# Fitting a minibinder to a lizard gag domain

The surface covered by this minibinder was a patch of helices and connecting loops, with nonpolar side chains near its middle and charged and polar ones around them. It belonged to a retrotransposon gag domain-containing protein from the lizard Podarcis lilfordi. All structures and effects on binding described here came from computational prediction, and none was measured.

Target sequence: MIQEKLRNHYAPKPSKIAARHAFYHRNQAEGESINNYTTALRQAAMHCEFRDLDDALMDRIVCGVRDIHLQRRLLAKPDLTLQKAIEEAVASEAAEHSAQEIRKASSPRLARKPVPVHHKEASSDEASSSEDDDVH

Starting binder, 76 residues: SSSEEKQAVQFYKLILKMLEQILKSPEVTPSERAKIRRLQRRAREYLKNGEPFTPEDIRELRVLIQKHPRYIEEAQ

This is the structural model for those sequences.
């Protein structure tokens, strides 16, 4: 029923000053995805009365993301938009996940290094030895 | 939280370092120098009392960094 008036769950409206304070102090929490952080920022911006919301969100993401290397890249990126900032941050998260998988695969195995698999290795389905050295 | 505050402090310290490096460039114009000094004061306000950059401050910062790109590499 739409009489439930849209505002039935509303909270008291914060002043513009209080809303902006919360917005400017909202940093990405440990473990918080960029998408969740962006959603939280949109909620914090609801009463901020920014002239250009997307611009404010973009700039807050630059200031508040956890990864300082990502911050440097965003600061330097020409023609940055909100969408590009989110895409870059998501790509950074994906790269971090991939790096963890690679590290996991190379570190917890056994003895990490060196891995002398050029001749014979534990994998039994490798054809071994000196046959590939043929010719060019 | 305290972890998040430390992260933010590191960001504003990075900004101060970047702006200091840009000031060393002979390519900095008088207009850019004024903007840099204003942004340094704003970053120091954060470090003193937690007053963060506005979106306008960030936009001005980005313009300066993009015009002087070699200095962002050194401020790692």
């Amino acid at each position: 029923m739409i009489q439930e008036k849209l505002r039935n769950h509303y909270a008291p409206k914060p002043s513009k000053i209080a809303a902006r304070h919360a917005f400017y102090h909202r940093n990405q929490a440990e473990g918080e995805s960029i998408n969740n952080y962006t959603t939280a920022l949109r909620q914090a911006a609801m009463h901020c009365e920014f002239r250009d919301l997307d611009d404010a969100l973009m700039d807050r993401i630059v200031c508040g993301v956890r990864d300082i290397h990502l911050q440097r890249r965003l600061l330097a990126k020409p023609d940055l938009t909100l969408q590009k900032a989110i895409e870059e941050a998501v790509a950074s998260e994906a790269a971090e996940h991939s790096a963890q998988e690679i590290r996991k695969a190379s570190s917890p195995r056994l003895a990490r290094k060196p891995v002398p698999v050029h001749h014979k290795e534990a994998s039994s389905d490798e054809a071994s030895s000196s046959e590939d050295d043929d010719v060019h | 939280s305290s972890s998040e505050e430390k992260q933010a402090v590191q960001f504003y310290k990075l900004i101060l370092k970047m702006l200091e490096q840009i000031l060393k460039s002979p390519e900095v114009t008088p207009s850019e120098r004024a903007k840099i000094r204003r942004l340094q004061r704003r970053a120091r306000e954060y470090l003193k009392n937690g007053e963060p950059f506005t979106p306008e401050d960030i936009r001005e910062l980005r313009v300066l960094i993009q015009k002087h790109p070699r200095y962002i590499e050194e401020a790692q």

The binder met the target mainly through its first and third helices. In each step, a script made substitutions in the parent, the best design up to that point. Substitutions always refer to the binder.

## The target's Tyr24 edge and central patch

Step 1 combined M18L and P52A. Met18, in the first helix, only grazed target Leu75, while Pro52, in a loop, rested against target Tyr24 and His25. Under this pair, predicted binding was essentially unaffected, and the parent stayed. Leu18 made no lasting contact, and binder Phe11 lost touch with target Leu75. Ala52 kept both of proline's partners and added a backbone hydrogen bond to His25, suggesting that this edge did not need the ring.

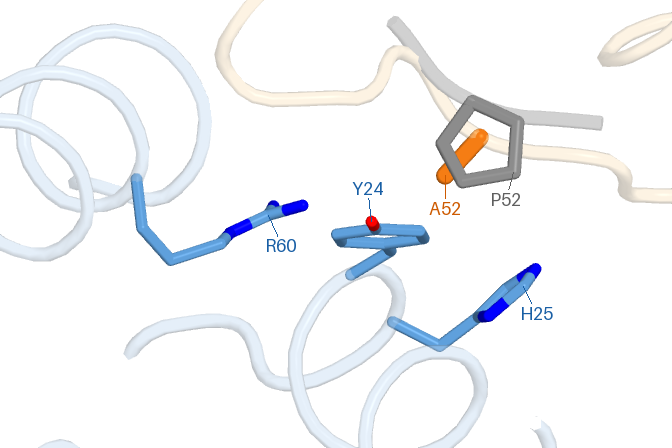
P52A near target Tyr24 and His25, with the old side chain in gray, the new one in orange and target residues in blue. Each close-up shows one of several predicted models, with close polar atoms joined by dashes; the discussion ignores those that don't recur across predictions.

Step 2 made A8T and F11S in the first helix. Ala8 brushed target Asn27, and Phe11 lay against target Cys63, Gln71 and Leu75. In silico, the pair sharply lowered the expected affinity and was discarded. Thr8 still only brushed Asn27, while Ser11 traded the ring's packing for a hydrogen bond to Gln71. Binder Pro55 and Arg62 also lost packing. The likeliest cause was the gap left by replacing a large nonpolar side chain with a small polar one.

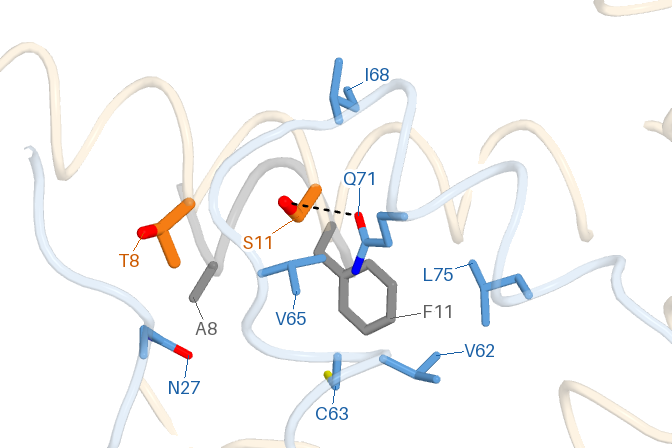
F11S and A8T, with target Asn27, Cys63, Gln71 and Leu75.

The change in step 3 was M18Y with P55R. Met18 grazed target Leu75, and Pro55, early in the third helix, touched target Tyr24, Ala56 and Asp59. The predicted hold was neither tighter nor looser, so the parent stood. Tyr18 found no steady partner. Arg55 formed salt bridges with target Asp55 and Asp59 but left Tyr24, and binder Ile72 settled against target Arg72. Exposed salt bridges compete with water, which may explain why they brought no net gain.

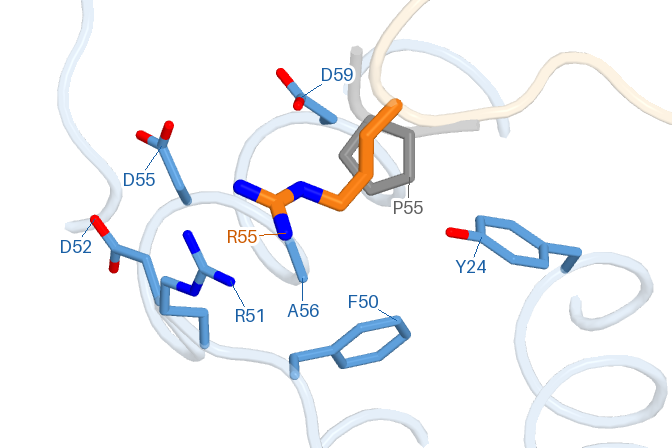
P55R, with target Tyr24, Asp55, Ala56 and Asp59.

## Along the target from Val65 to Leu80

Step 4 paired L14K with R62M. Leu14, in the first helix, sat against target Ile68 and Arg72. Arg62, in the third, hydrogen-bonded to the backbone of target Leu74 and Lys77 and lay along Leu75 and Leu80. Predicted binding was far worse, and the variant was dropped. The binder could no longer be placed reliably, so its contacts were unknown. Plausibly, lysine brought an unwelcome positive charge near target Arg72, while methionine could not supply arginine's hydrogen bonds.

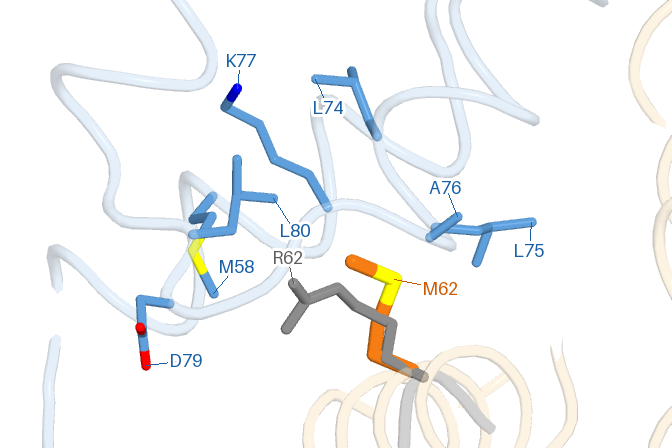
R62M laid onto the parent's pose, with target Leu74, Leu75, Lys77 and Leu80.

Step 5 tried F11Y and R62N, altering the ring on target Cys63, Gln71 and Leu75 and the arginine that reached the target's backbone. Modelled affinity fell steeply, and the parent was kept. Again, no trustworthy arrangement emerged. Asparagine can donate hydrogen bonds but was probably too short to reach, and tyrosine's hydroxyl may have been awkward to bury.

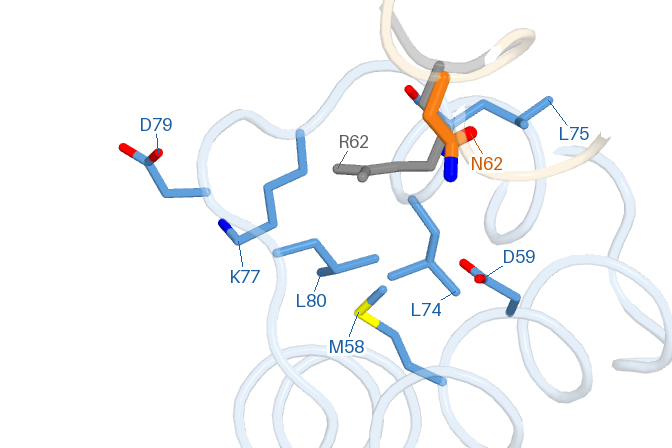
R62N laid onto the parent's pose, with target Leu74, Leu75, Lys77 and Leu80.

The change in step 6 was F11Y with L14K, at the first-helix residues that together covered target Cys63, Ile68, Gln71, Arg72 and Leu75. The computed hold was much looser, and the pair was rejected. The binder's position was uncertain even with its Arg62 intact. This suggested that added polarity suited at least one of these two positions poorly.

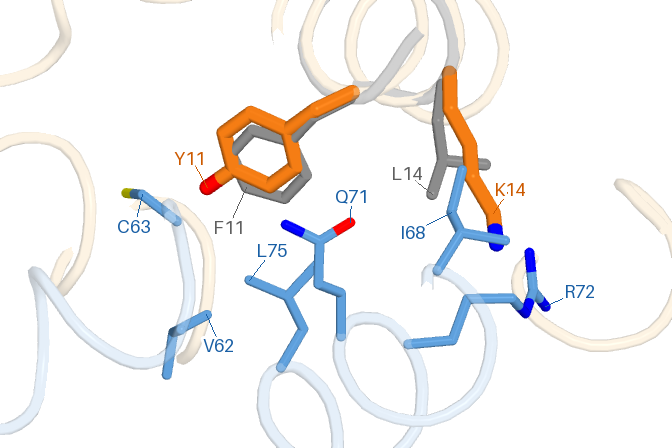
F11Y and L14K laid onto the parent's pose, with target Cys63, Ile68, Gln71, Arg72 and Leu75.

Step 7 introduced L14H, P52L, P55M and E56R. Leu14 touched target Ile68 and Arg72, both prolines leaned on target Tyr24 and its surroundings, and Glu56 in the third helix had no regular partner. Predicted binding was far worse, leaving the parent in place. No dependable complex was obtained. Since both prolines had been replaced before without harm, suspicion fell on the more polar His14, although the other substitutions could not be cleared.

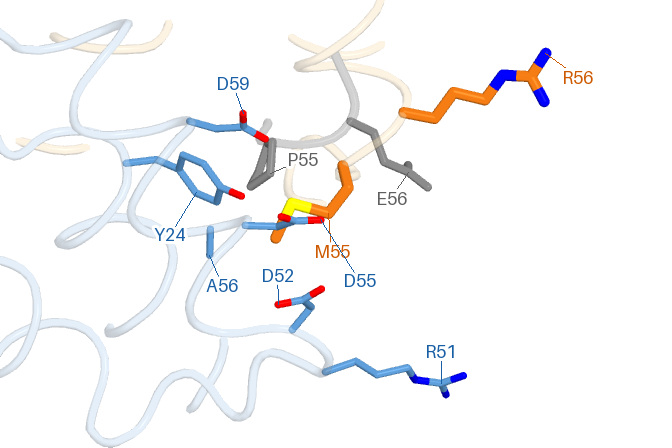
P55M and E56R, with target Tyr24, Asp55, Ala56 and Asp59.

Step 8 combined Q7L and R62E. Gln7, in the first helix, hydrogen-bonded to the backbone of target Val65 and touched Arg66, while binder Arg62 bonded to the backbone of target Leu74 and Lys77. In silico, the pair greatly reduced the expected affinity and was set aside. The binder had no well-defined placement. Neither new side chain could donate a hydrogen bond, and glutamate would probably be repelled by backbone carbonyl oxygens.

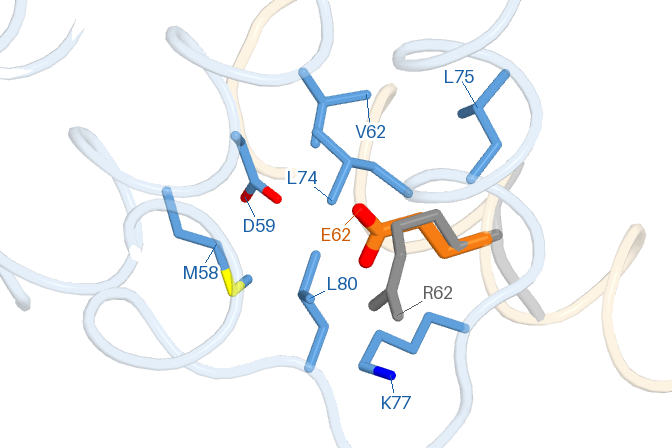
R62E laid onto the parent's pose, with target Leu74, Leu75, Lys77 and Leu80.

## Around the target's Cys63 and Arg66

The change in step 9 was I58L with E74D. Ile58, in the third helix, contacted target Asp59 and Cys63, and Glu74, in the binder's C-terminal tail, had no stable contact. The predicted hold was tighter, and this design became the parent. Leu58 kept the same partners, Asp74 just reached target Arg72, and the binder's prolines at 52 and 55 shed some packing. These contacts did not clearly explain the gain, though leucine's shape or its greater preference for helices may have helped.

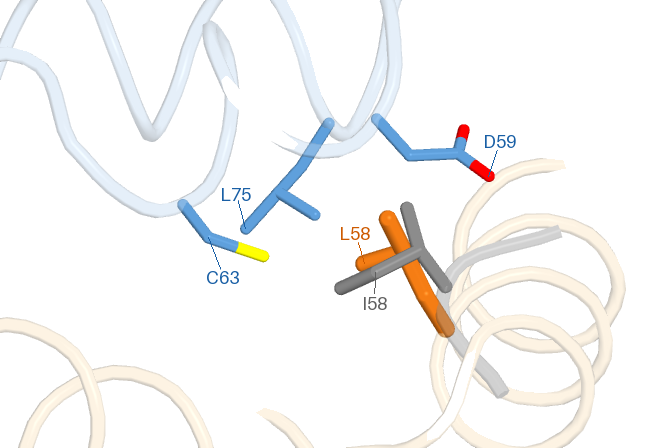
I58L, with target Asp59, Cys63 and Leu75.

Step 10 made Q7E and the reversal L58I. In the new parent, Gln7 hydrogen-bonded to target Arg66 and the backbone of Gly64 and Val65, while Leu58 touched target Asp59 and Cys63. Predicted binding was worse, so both substitutions were dropped. Ile58 met the same residues. Glu7 formed a salt bridge with Arg66 but lost the backbone bonds, which needed a donor. Either that trade or the return to isoleucine could have been responsible.

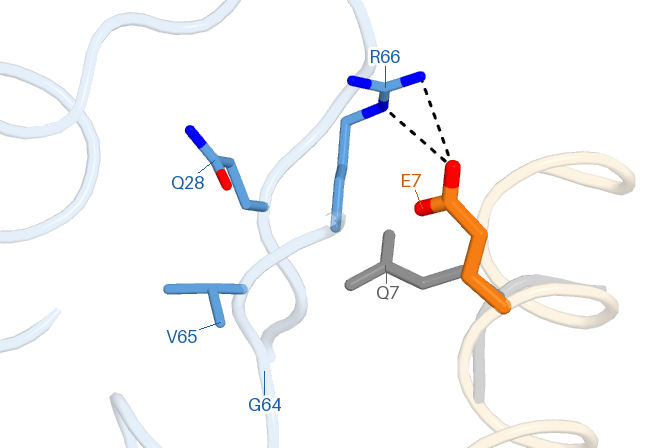
Q7E, with target Gly64, Val65 and Arg66.

Step 11 paired F11S with I65A. Phe11 still covered target Cys63, Gln71 and Leu75, and Ile65, in the third helix, rested on target Leu75 and Ala76. Computed affinity dropped sharply, and the parent was retained. The prediction gave no credible docking. Shrinking both side chains presumably removed too much nonpolar surface from the middle of the interface.

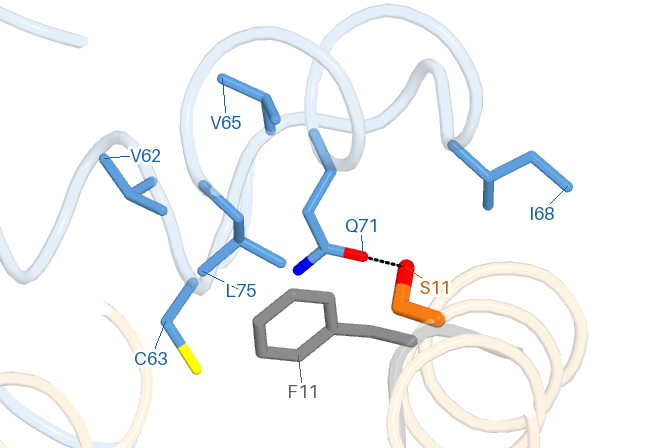
F11S, with target Cys63, Gln71 and Leu75.

The change in step 12 was S3D with E4D, at the start of the first helix. Ser3 hydrogen-bonded to target Arg66, and Glu4 lay against target Asn27 and Ala29. The modelled hold was looser, and the pair was not kept. Asp3 made a salt bridge with Arg66 but also approached the like charge of target Glu30. Asp4 lost glutamate's packing and bonded to Asn27 through its own backbone. The lost packing and the crowding of negative charges may have outweighed the bridge.

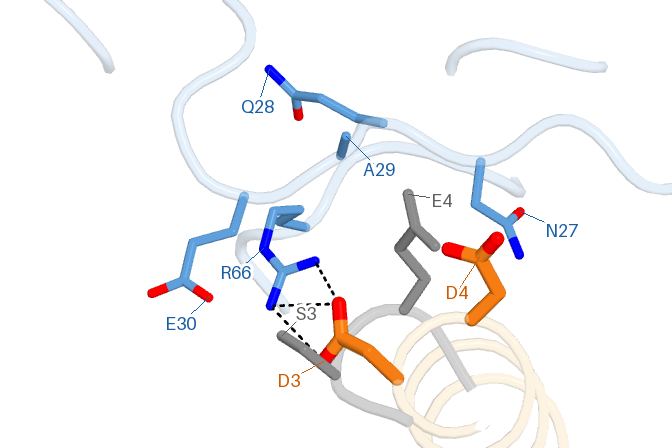
E4D and S3D, with target Asn27, Ala29, Glu30 and Arg66.

Step 13 applied S3D, E4S, I65V and P69D. Ser3 bonded to target Arg66, Glu4 touched target Asn27 and Ala29, and Ile65 met target Leu75 and Ala76. Pro69, in the third helix, had no consistent partner. Predicted binding was better, and the variant became the parent.

Asp3 again paired with Arg66 close to Glu30, but its neighbor was now the neutral Ser4, which hydrogen-bonded to Asn27 through both backbone and side chain. Binder Val65 preserved isoleucine's contacts, and Asp69 gained a salt bridge with target Arg72. Better matching of charges was a reasonable explanation, but no substitution could be credited alone.

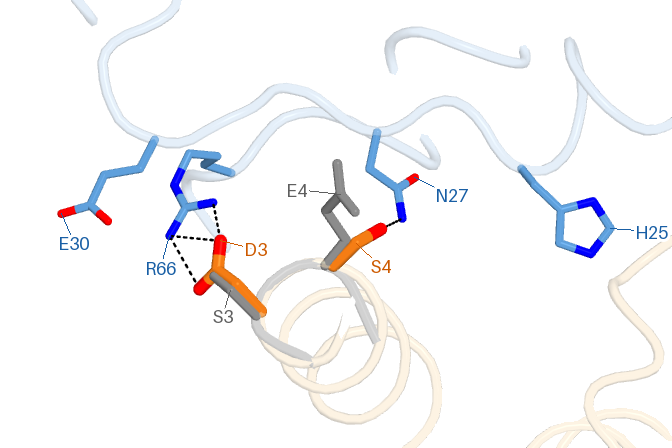
E4S and S3D, with the old binder laid onto the new pose, near target Asn27, Glu30 and Arg66.

## The binder's tail, first helix and second helix

Step 14 combined A8T with A75P. Ala8 only skimmed target Asn27, and Ala75, in the tail, had no steady contact. In silico, the pair raised the expected affinity, and both were carried into a new parent.

Thr8 now hydrogen-bonded to Asn27. Pro75 nestled against target Ile68, His69 and Arg72, with a backbone hydrogen bond to His69, and binder Ile72 gained a backbone bond to target Arg72. Binder Asp3 was no longer close to target Glu30, while binder Phe11 and Leu14 lost contact with target Leu75 and Arg72, respectively. Proline's rigidity may have settled the tail onto the target, though Thr8 could also have contributed.

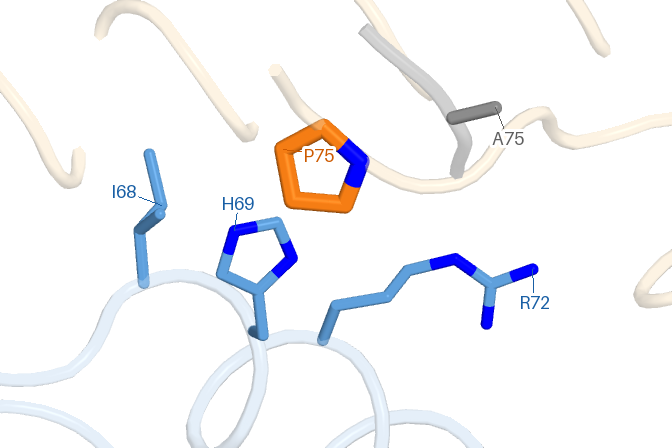
A75P, with the old binder laid onto the new pose, beside target Ile68, His69 and Arg72.

The change in step 15 was M18F with P75Q. Met18 by now sat against target Leu75, and Pro75 against target Ile68, His69 and Arg72. The predicted hold was much looser, so the parent remained. Phe18 reached both Arg72 and Leu75, but Gln75 made no lasting contact. Binder Arg62 left target Leu80 and paired with Asp59, and binder Gln7 regained a bond to the target's backbone. Release of the tail was a likely cause, although the bulkier Phe18 may also have disturbed the fit.

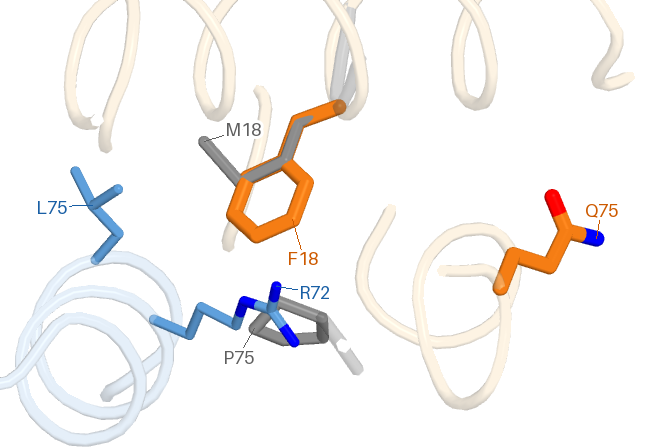
P75Q and M18F, with the old binder laid onto the new pose, near target Arg72 and Leu75.

Step 16 made F11L, L14Y, L61V and D74Q. Phe11 touched target Cys63 and Gln71, and Leu14 touched target Ile68. Leu61, in the third helix, grazed target Leu75, as Asp74 did target Arg72. Predicted binding was far worse, and the set was discarded.

Leu11 and Val61 kept their predecessors' partners, Tyr14 met Arg72 instead of Ile68, and Gln74 lost contact. Binder Gln10 also left target Ile68, and binder Ile72 lost its backbone bond, although Gln7 gained one. Uncovering Ile68 and putting a smaller side chain at position 11 may both have been costly.

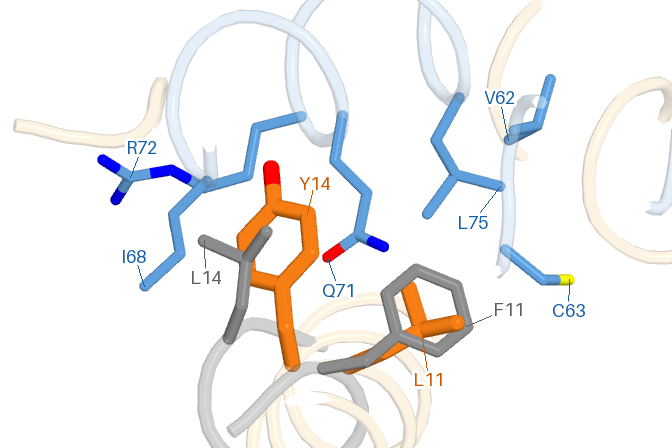
F11L and L14Y, with target Cys63, Ile68, Gln71 and Arg72.

Step 17 paired E32D with K35T in the second helix, where neither residue had a steady contact with the target. In silico, expected affinity hardly changed, and the parent was kept. The new side chains found no partners either, as was natural away from the interface.

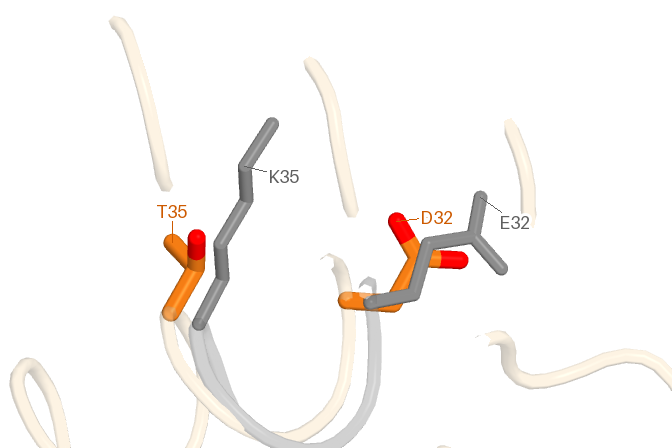
E32D and K35T, with no target residue close enough to be drawn.

## What this target wants from a binder

The best design came from step 14 and carried S3D, E4S, A8T, I58L, I65V, P69D, E74D and A75P. It was predicted to bind far better than the starting design, with a confidently modelled interface.

Final sequence: SSDSEKQTVQFYKLILKMLEQILKSPEVTPSERAKIRRLQRRAREYLKNGEPFTPEDLRELRVLVQKHDRYIEDPQ

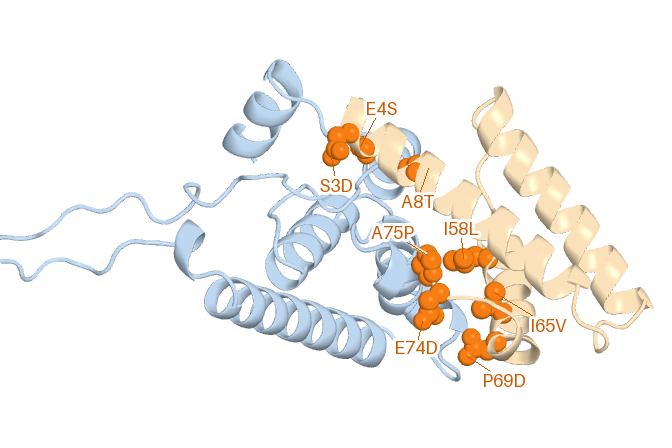
The whole final complex, with the target in pale blue, the binder in pale orange and side chains that differ from the start as orange spheres.

Because substitutions always came in groups, preferences at single positions remained inferences. In the middle, the predictions favored nonpolar binder side chains: Phe11 on target Cys63 and Gln71, Leu14 on target Ile68, Leu58 on target Asp59 and Cys63, and valine or isoleucine at 65 on target Leu75 and Ala76. They also favored keeping the long Arg62, which first bonded to the target's backbone and in the end lay along target Leu75 and Leu80.

Around that center, the predictions favored binder Asp3 and Asp69 opposite target Arg66 and Arg72, the small hydroxyl-bearing Ser4 and Thr8 at target Asn27, and a neutral hydrogen-bond donor, Gln7, beside target Arg66. In the tail, they favored a rigid Pro75 against target Ile68, His69 and Arg72.

The changes to avoid, by the same predictions, were smaller or more polar side chains at binder position 11, polar or charged ones at 14, replacement of Gln7, Arg62 or Pro75, and adjacent aspartates at 3 and 4 near target Glu30.